Biochemist: The target is a polysaccharide lyase beta-sandwich domain-containing protein from Streptobacillus moniliformis, possibly just one domain of it: MKRLDNVAHIIKKDNILAINSWKSDKLYFDGIEINNEISLIRKVNGTNVSLTIADPNHRLSEAKIVLDGYYTSKDLPVINKNNKTIITFKLDKNGMSKTINLIKK

The starting design is an 87-residue minibinder: EIRELDLGRMTSEDVDFIKDFLKMLLENPNSSFAFDPEAVRLARSLLEEIDRMERRISDGRFTEEELREVAVRFQALLAELSREARQ

Structure prediction before any mutation:
């Protein structure tokens, strides 16, 4: 009997990574650290990286994502420290997804 | 735990993951900016078909044929999402 609570489902194919996380604790996969129950799509095209993020359960007012390496963004401020990039963003209480565009340095 | 979706051995529970993925893609107000139009079309068509399948079933379980159809169409979507712009 499979247990599904506190689990993350992941698809990775080519330059696409999709994650649905139901974990209440930290999840780390493929250079992304997530502390929240969120849905995420990462698309990589050279140095251009997009993250599409949603909170379908409407539990969060904000989320924190940590990426391995340094990135910049025109969409919001990011913190580059210790070879990581820290992104904090507000989530829409209606559960709609948001896309953040990054450039890997 | 982390579970990677196995499209060759999909279950009815995996369809819920696929629906959430499709909704996230389609409900992004920047979807045509973030994803090419063919990917959006494939995602919308697949979500509509899953909704039709759900209206037919009485016990919440998809048939093997339905699961196979979803898997094939989802793989086509992932291939389209992975494709680099060539034009």
């Amino acid at each position: 009997m499979k247990r599904l609570d506190n689990v993350a489902h992941i698809i990775k194919k080519d330059n696409i990574l999709a994650i649905n996380s139901w974990k209440s604790d930290k999840l780390y996969f493929d250079g992304i650290e997530i502390n929240n129950e969120i849905s995420l799509i990462r698309k990589v095209n050279g140095t251009n990286v997009s993250l599409t993020i949603a909170d379908p359960n409407h539990r969060l007012s904000e989320a924190k994502i940590v990426l391995d390496g340094y990135y910049t963004s025109k969409d919001l401020p990011v913190i580059n420290k210790n070879n990581k990039t820290i992104i904090t963003f507000k989530l829409d209480k209606n559960g709609m997804s948001k896309t953040i565009n990054l450039i890997k340095k | 735990e982390i579970r990677e979706l196995d499209l060759g051995r999909m279950t009815s529970e995996d369809v819920d993951f696929i629906k959430d993925f499709l909704k996230m893609l389609l409900e992004n107000p920047n979807s045509s900016f973030a994803f090419d139009p063919e990917a959006v079309r494939l995602a919308r068509s697949l979500l509509e078909e899953i909704d039709r399948m759900e209206r037919r079933i009485s016990d919440g379980r998809f048939t093997e044929e339905e699961l196979r159809e979803v898997a094939v169409r989802f793989q086509a979507l992932l291939a389209e999402l992975s494709r680099e712009a060539r034009q």

Where do they meet?

Structural biologist: Mostly along the target's strands. The binder's opening strand and the loop after it make backbone hydrogen bonds with target N6, A8 and I10. From the binder's first helix, F17, F21 and M24 cover a largely nonpolar surface that includes target I11, A18, I41 and A54. The following loop reaches target M96 and T99, and the third helix lies against target I11, K13, D14 and I16. These structures, and the effect of every mutation, come from computation rather than measurement.

Biochemist: Call the best design so far the parent. Where does a variant with E to Y at binder position 1 stand against it?

Structural biologist: Behind it, in the prediction. E1 starts the binder's strand and pairs through its backbone with target N6 and A8. Tyrosine could in principle make the same bonds, but the variant has no reliable placement on the target, so the cause is unclear.

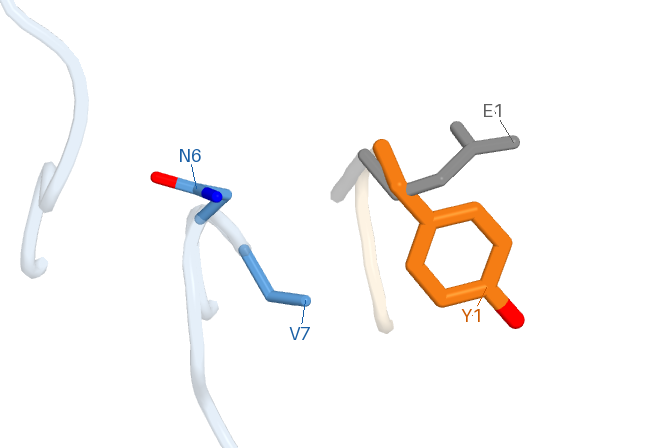
E to Y at position 1 near target N6 and V7, with the old side chain gray, the new one orange and target residues blue. These views use one predicted model apiece and draw its polar contacts as dashes; the description keeps to bonds found in a majority of the models.

Biochemist: Is it favourable to combine E to L at position 4, F to L at 35, L to D at 78 and A to K at 79?

Structural biologist: Strongly unfavourable, as modelled, with no dependable complex. Binder E4 and F35 only graze the target, and A79 makes no lasting contact. L78 rests against target K13, so trading its nonpolar surface for a charge may hurt, but no mutation is tested alone here.

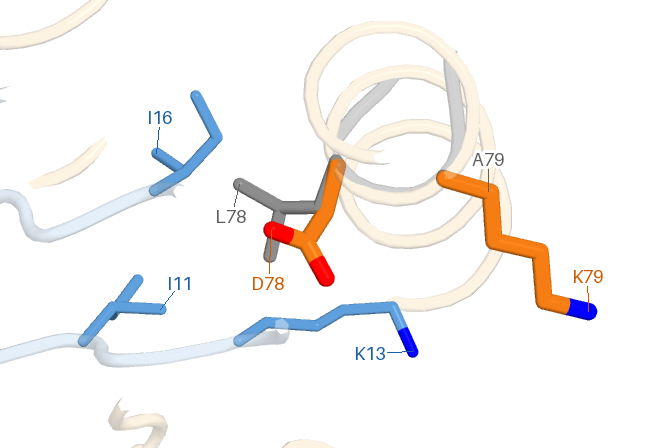
L to D at 78 and A to K at 79, overlaid on the parent's pose, with target I11, K13 and I16.

Biochemist: Is the association less stable with I to V at position 2, R to I at 3, L to V at 5 and L to H at 81?

Structural biologist: Yes, it is predicted to be much less stable, and the arrangement becomes uncertain. In the parent, I2 touches target I10 and L27, R3 lies against H9, L5 against I11, and L81 against I16. The shorter valines and the more polar histidine may together give up too much nonpolar contact.

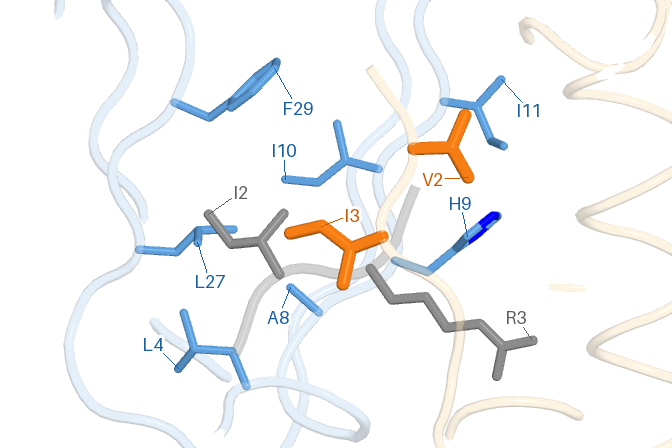
R to I at 3 and I to V at 2, with target A8, H9, I10 and L27.

Biochemist: How does the parent compare with a variant carrying I to D at position 2, F to M at 21, M to L at 24 and F to M at 74?

Structural biologist: The variant is computed to fall far behind, without a trustworthy fit. Aspartate brings charge to a spot beside target I10 and L27. Binder F21 and F74 lose the rings that cover target A18, I41 and I11, and branched leucine may not follow M24 into the space around target I41 and A54. Any of these could contribute.

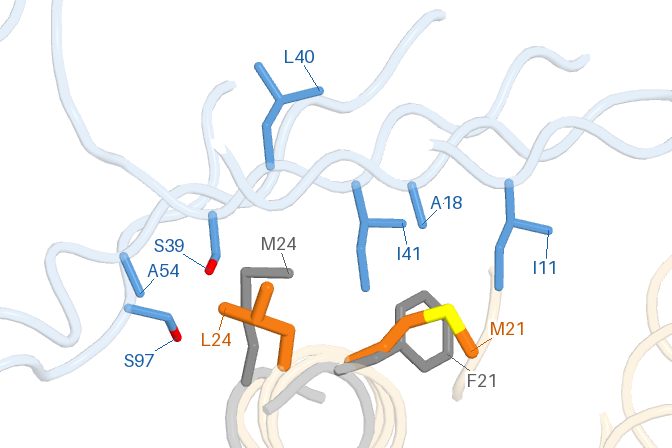
M to L at 24 and F to M at 21, with target A18, S39, I41 and A54.

Biochemist: Favourable or unfavourable: R to K at position 3, F to Y at 17, E to D at 27 and L to Y at 81?

Structural biologist: Very unfavourable in the prediction, which finds no convincing binding mode. Most of these look conservative, but binder R3 and F17 both lean on target H9, and L81 on target I16, while E27 hardly engages. Perhaps those contacts are sensitive to shape.

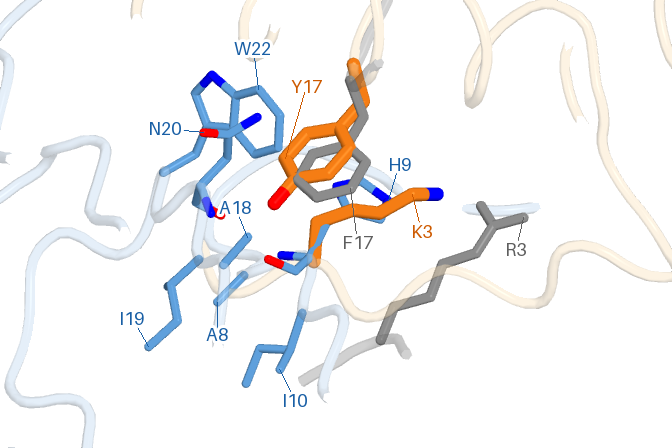
F to Y at 17 and R to K at 3, overlaid on the parent's pose, with target H9, A18 and N20.

Biochemist: Does the complex lose stability with E to L at position 4, T to R at 11, F to Y at 17 and F to W at 35?

Structural biologist: Yes, a great deal is predicted to be lost, along with any clear placement. Of these binder residues, only F17 is well engaged, against target H9, I11 and N20. An added hydroxyl may fit poorly there, though tyrosine is never tried by itself.

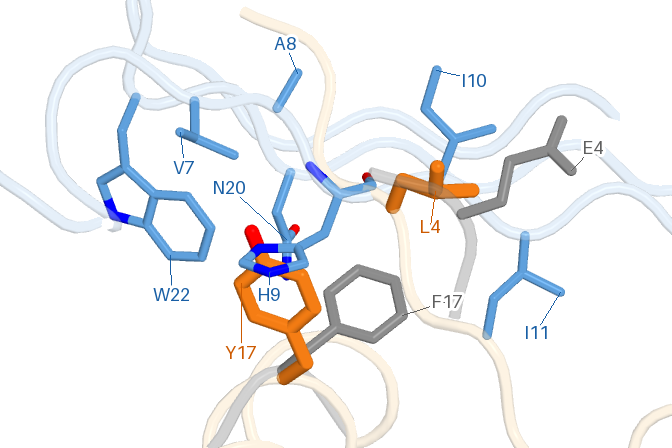
F to Y at 17 and E to L at 4, overlaid on the parent's pose, with target H9, I10, I11 and N20.

Biochemist: Where does E to W at position 1 stand, together with F to W at 35, L to Q at 81 and S to D at 82?

Structural biologist: Far behind the parent as modelled, with no settled pose. Binder S82 hydrogen-bonds to target D14, so aspartate could set like charges together. Glutamine is also a poorer chemical match for target I16 than leucine, and the tryptophans add bulk. Their effects can't be separated.

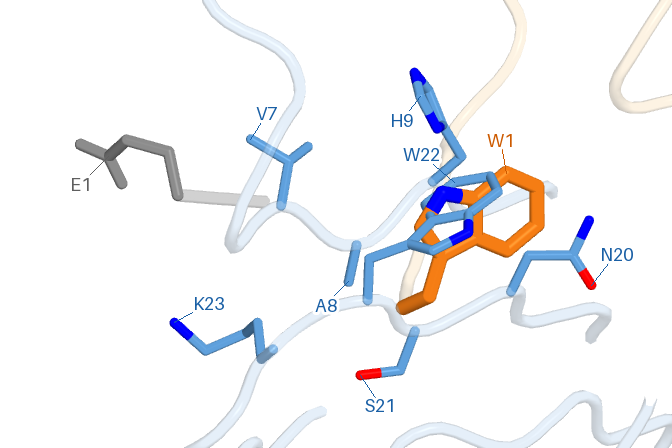
E to W at position 1, overlaid on the parent's pose, with target V7, A8 and K23.

Biochemist: Is E to N at position 27 favourable?

Structural biologist: It is predicted to be, and this variant becomes the parent. The glutamate, in the loop after the first helix, only brushes target M96 and S97. Asparagine hydrogen-bonds with S97, including backbone to backbone, and binder R3 gains contact with target V7. The shorter, neutral residue probably lets the loop settle against the target.

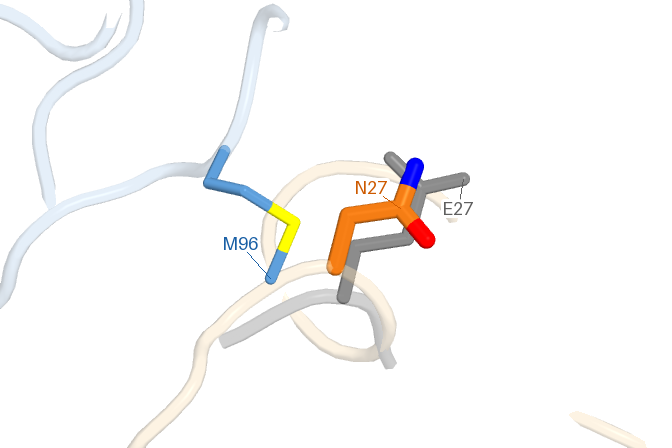
E to N at position 27, with target M96.

Biochemist: Does N to D at position 28, next door, make the association less stable?

Structural biologist: Yes, in the prediction. Binder N28 hydrogen-bonds to target S97 and T99, whereas aspartate, which lacks the amide's donor group, holds only T99. Binder F33 gains contact with target I41, but N27 loses its backbone pairing with S97, P29 leaves target M96, and E1 lets go of target N6. The loop seems to need the amide.

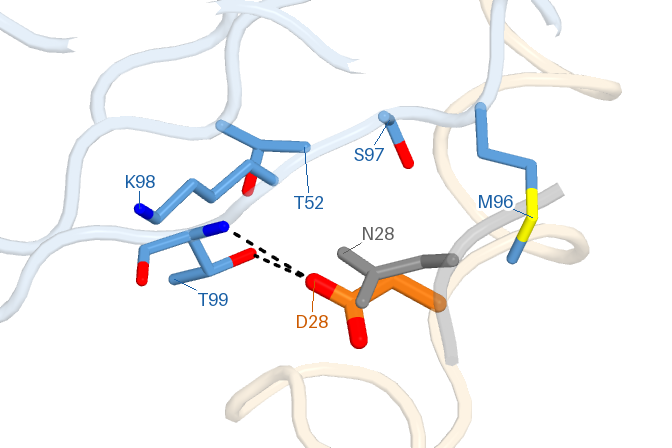
N to D at position 28, with target M96, S97, K98 and T99.

Biochemist: Where does R to I at position 86 stand?

Structural biologist: About level with the parent, as computed. Neither side chain holds a contact from the end of the third helix. Binder D20 picks up a hydrogen bond to target N20, without evident benefit, and the parent stays.

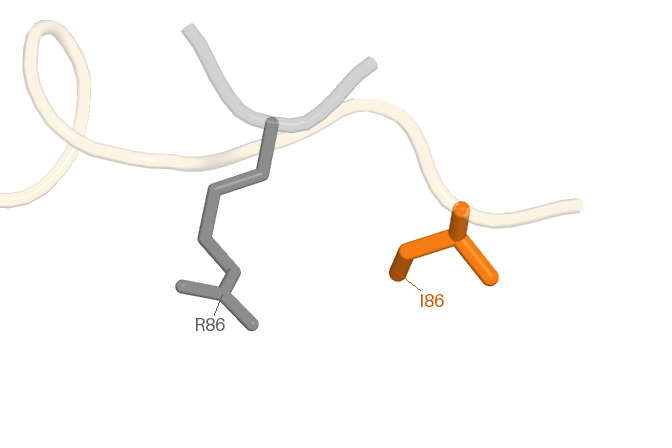
R to I at position 86, with the parent overlaid on the variant's pose and no target residue close enough to draw.

Biochemist: Is S to V at position 82 favourable or unfavourable?

Structural biologist: Strongly unfavourable in the model, which no longer places the binder reliably. In this parent, S82 hydrogen-bonds to target N15. Valine can't make a side-chain hydrogen bond, though that needn't be the cause.

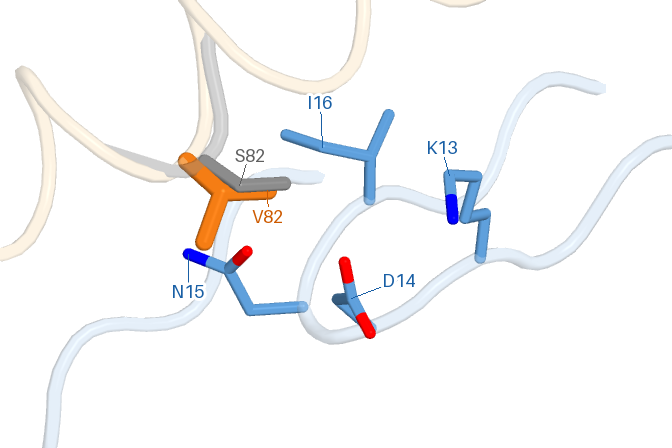
S to V at position 82, overlaid on the parent's pose, with target K13, D14, N15 and I16.

Biochemist: Is the association less stable with L to I at position 5, F to Y at 33, A to D at 79 and L to M at 81?

Structural biologist: No, it is predicted to be more stable, and all four carry forward. Binder I5 keeps the backbone bond to target I10 and the contact with I11, and adds H9. D79 forms a salt bridge with target K13, though it sits near the like-charged D14. M81 still covers target I16, Y33 stays uninvolved, and R3 leaves target V7. The added contacts are plausible contributors, but neither is isolated.

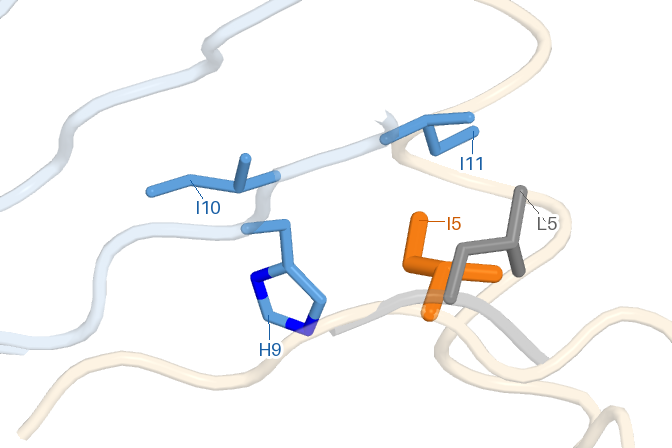
L to I at position 5, with target H9, I10 and I11.

Biochemist: Against this new parent, where does S to V at position 82 stand?

Structural biologist: Far behind in the prediction, with no credible pose. Here the serine only skims target D14, N15 and I16, so a lost hydrogen bond can't account for both results. The contacts don't explain it.

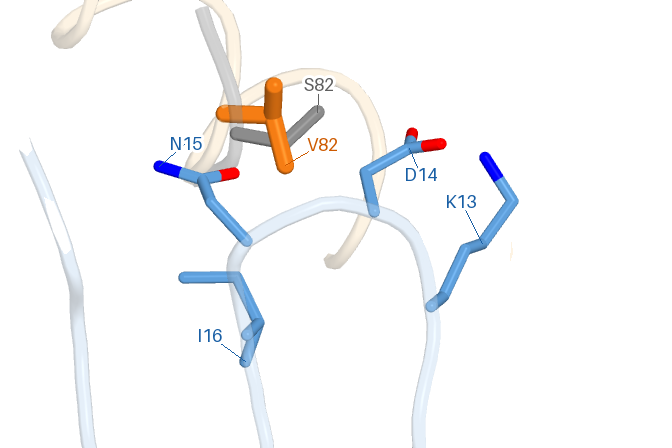
S to V at position 82, overlaid on the current parent's pose, with target K13, D14, N15 and I16.

Biochemist: Is A to P at position 85 favourable?

Structural biologist: It looks neutral in the model, so the parent stays. Alanine has no lasting contact, and proline just reaches target N45. Binder M81 gains a backbone hydrogen bond to target K43, while R3 shifts from target H9 to V7. Proline may be tolerated because the helix is ending anyway.

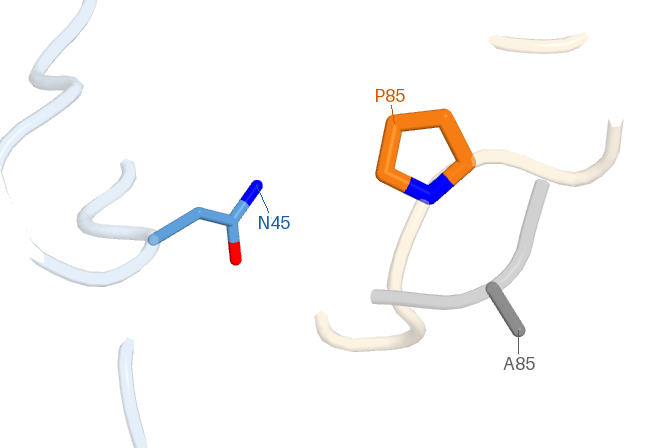
A to P at position 85, with the parent overlaid on the variant's pose, beside target N45.

Biochemist: Does N to S at position 30 destabilize the complex?

Structural biologist: No, predicted stability is about the same, and the parent is kept. This loop position holds no contact with either small polar side chain.

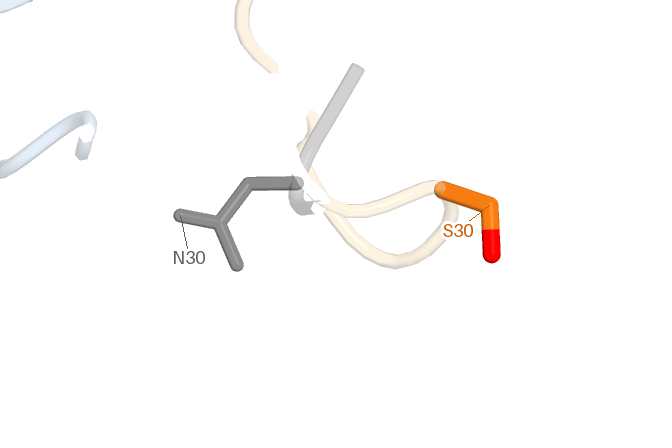
N to S at position 30, with the parent overlaid on the variant's pose and no target residue close enough to draw.

Biochemist: Where does R to W at position 3 stand?

Structural biologist: Far behind the parent, as computed, with no well-defined complex. Binder R3 pairs through its backbone with target A8 and I10 and lays its side chain against H9. The variants with isoleucine or lysine here also fare badly, albeit with other mutations, so arginine's particular shape may matter.

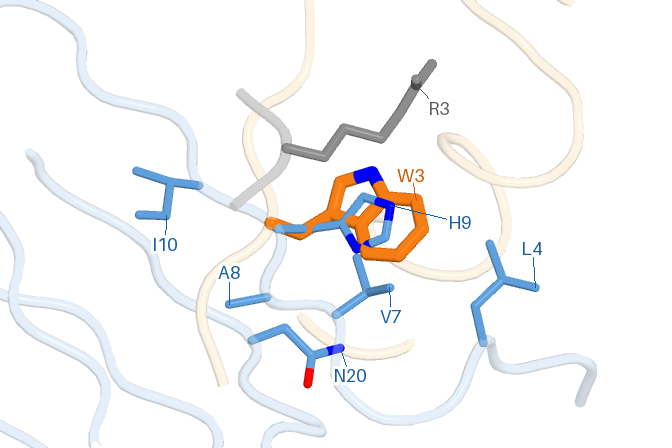
R to W at position 3, overlaid on the parent's pose, with target V7, A8, H9 and I10.

Biochemist: Favourable or unfavourable: E to H at position 1, T to L at 11, E to S at 13 and S to V at 82?

Structural biologist: Favourable in the prediction, giving a new parent. Binder H1 keeps the backbone bond to target A8, drops N6 and touches V7. L11 makes no lasting contact, and S13 gives up the glutamate's contact with target L4. V82 now rests against target K13 and D14, binder A85 gains a backbone hydrogen bond to target N45, and D79 is no longer close to D14. Valine alone is costly in earlier parents, so its effect apparently depends on the accompanying mutations.

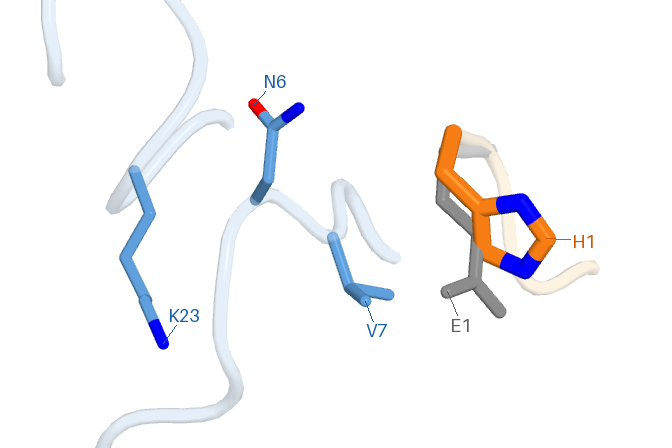
E to H at position 1, with target N6, V7 and K23.

Biochemist: In this parent, does R to I at position 86 make the association less stable?

Structural biologist: Yes, far less stable as modelled, and the placement becomes unreliable. R86 now forms a salt bridge with target D14, which isoleucine can't replace. That would explain why the same mutation is neutral when the arginine touches nothing.

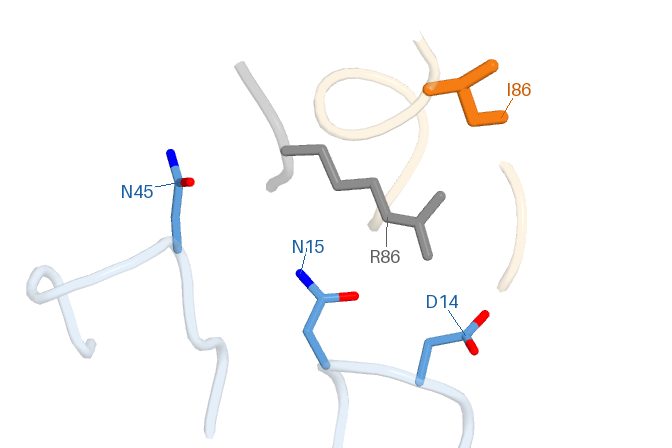
R to I at position 86, overlaid on the parent's pose, with target D14, N15 and N45.

Biochemist: Where does D to E at position 20 stand?

Structural biologist: Ahead of the parent in the prediction, so it is kept. The aspartate, on the binder's first helix, makes only slight contact with target N20. Glutamate reaches target S39 and P56, although binder H1 loses its contact with target V7. The charge is unchanged, so the extra length probably helps.

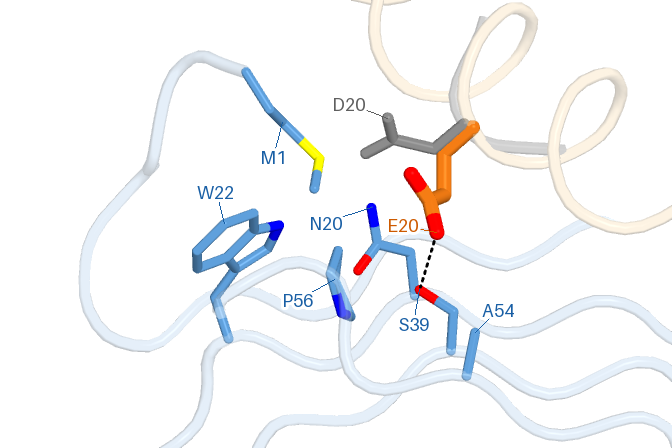
D to E at position 20, with target N20, S39 and P56.

Biochemist: Which design is best overall?

Structural biologist: That last variant, which has a confidently modelled interface and is predicted to be far better than the start. It carries H1, I5, L11, S13, E20, N27, Y33, D79, M81 and V82.

Its sequence is: HIREIDLGRMLSSDVDFIKEFLKMLLNNPNSSYAFDPEAVRLARSLLEEIDRMERRISDGRFTEEELREVAVRFQALLDEMVREARQ

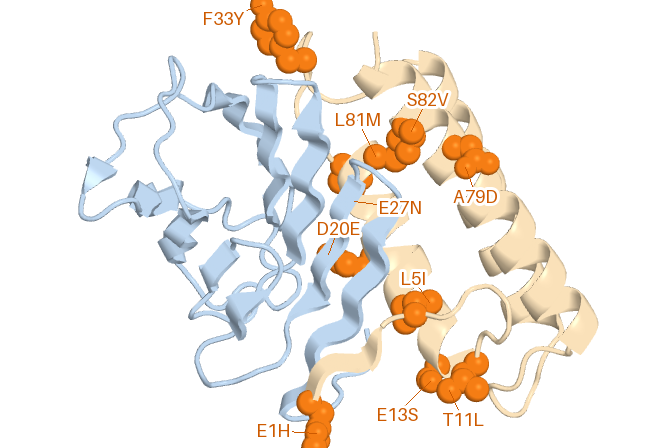
The whole final complex, with the target pale blue, the binder pale orange and side chains that differ from the start as orange spheres.

Biochemist: So what does this target want from a binder?

Structural biologist: The predictions favour a strand paired with target A8 and I10, with arginine at binder position 3 and nonpolar side chains at 2 and 5. Binder F17, F21, M24, F74 and L78 cover the surface around target I11, A18, I41 and A54, and a nonpolar residue at 81 meets target I16. Most of those are changed only in groups, so their individual importance is uncertain.

Around that core, the predictions favour glutamate's reach at binder position 20 and neutral amides at 27 and 28, facing target S97 and T99. Aspartate at 79 complements target K13, and E84 pairs with target K43. Arginine at 86 is worth keeping, though its bridge to target D14 isn't a steady feature of the final model.

They argue against tyrosine at binder position 1, tryptophan at 3, aspartate at 28, valine at 82 introduced alone, and reshaping several core side chains at once.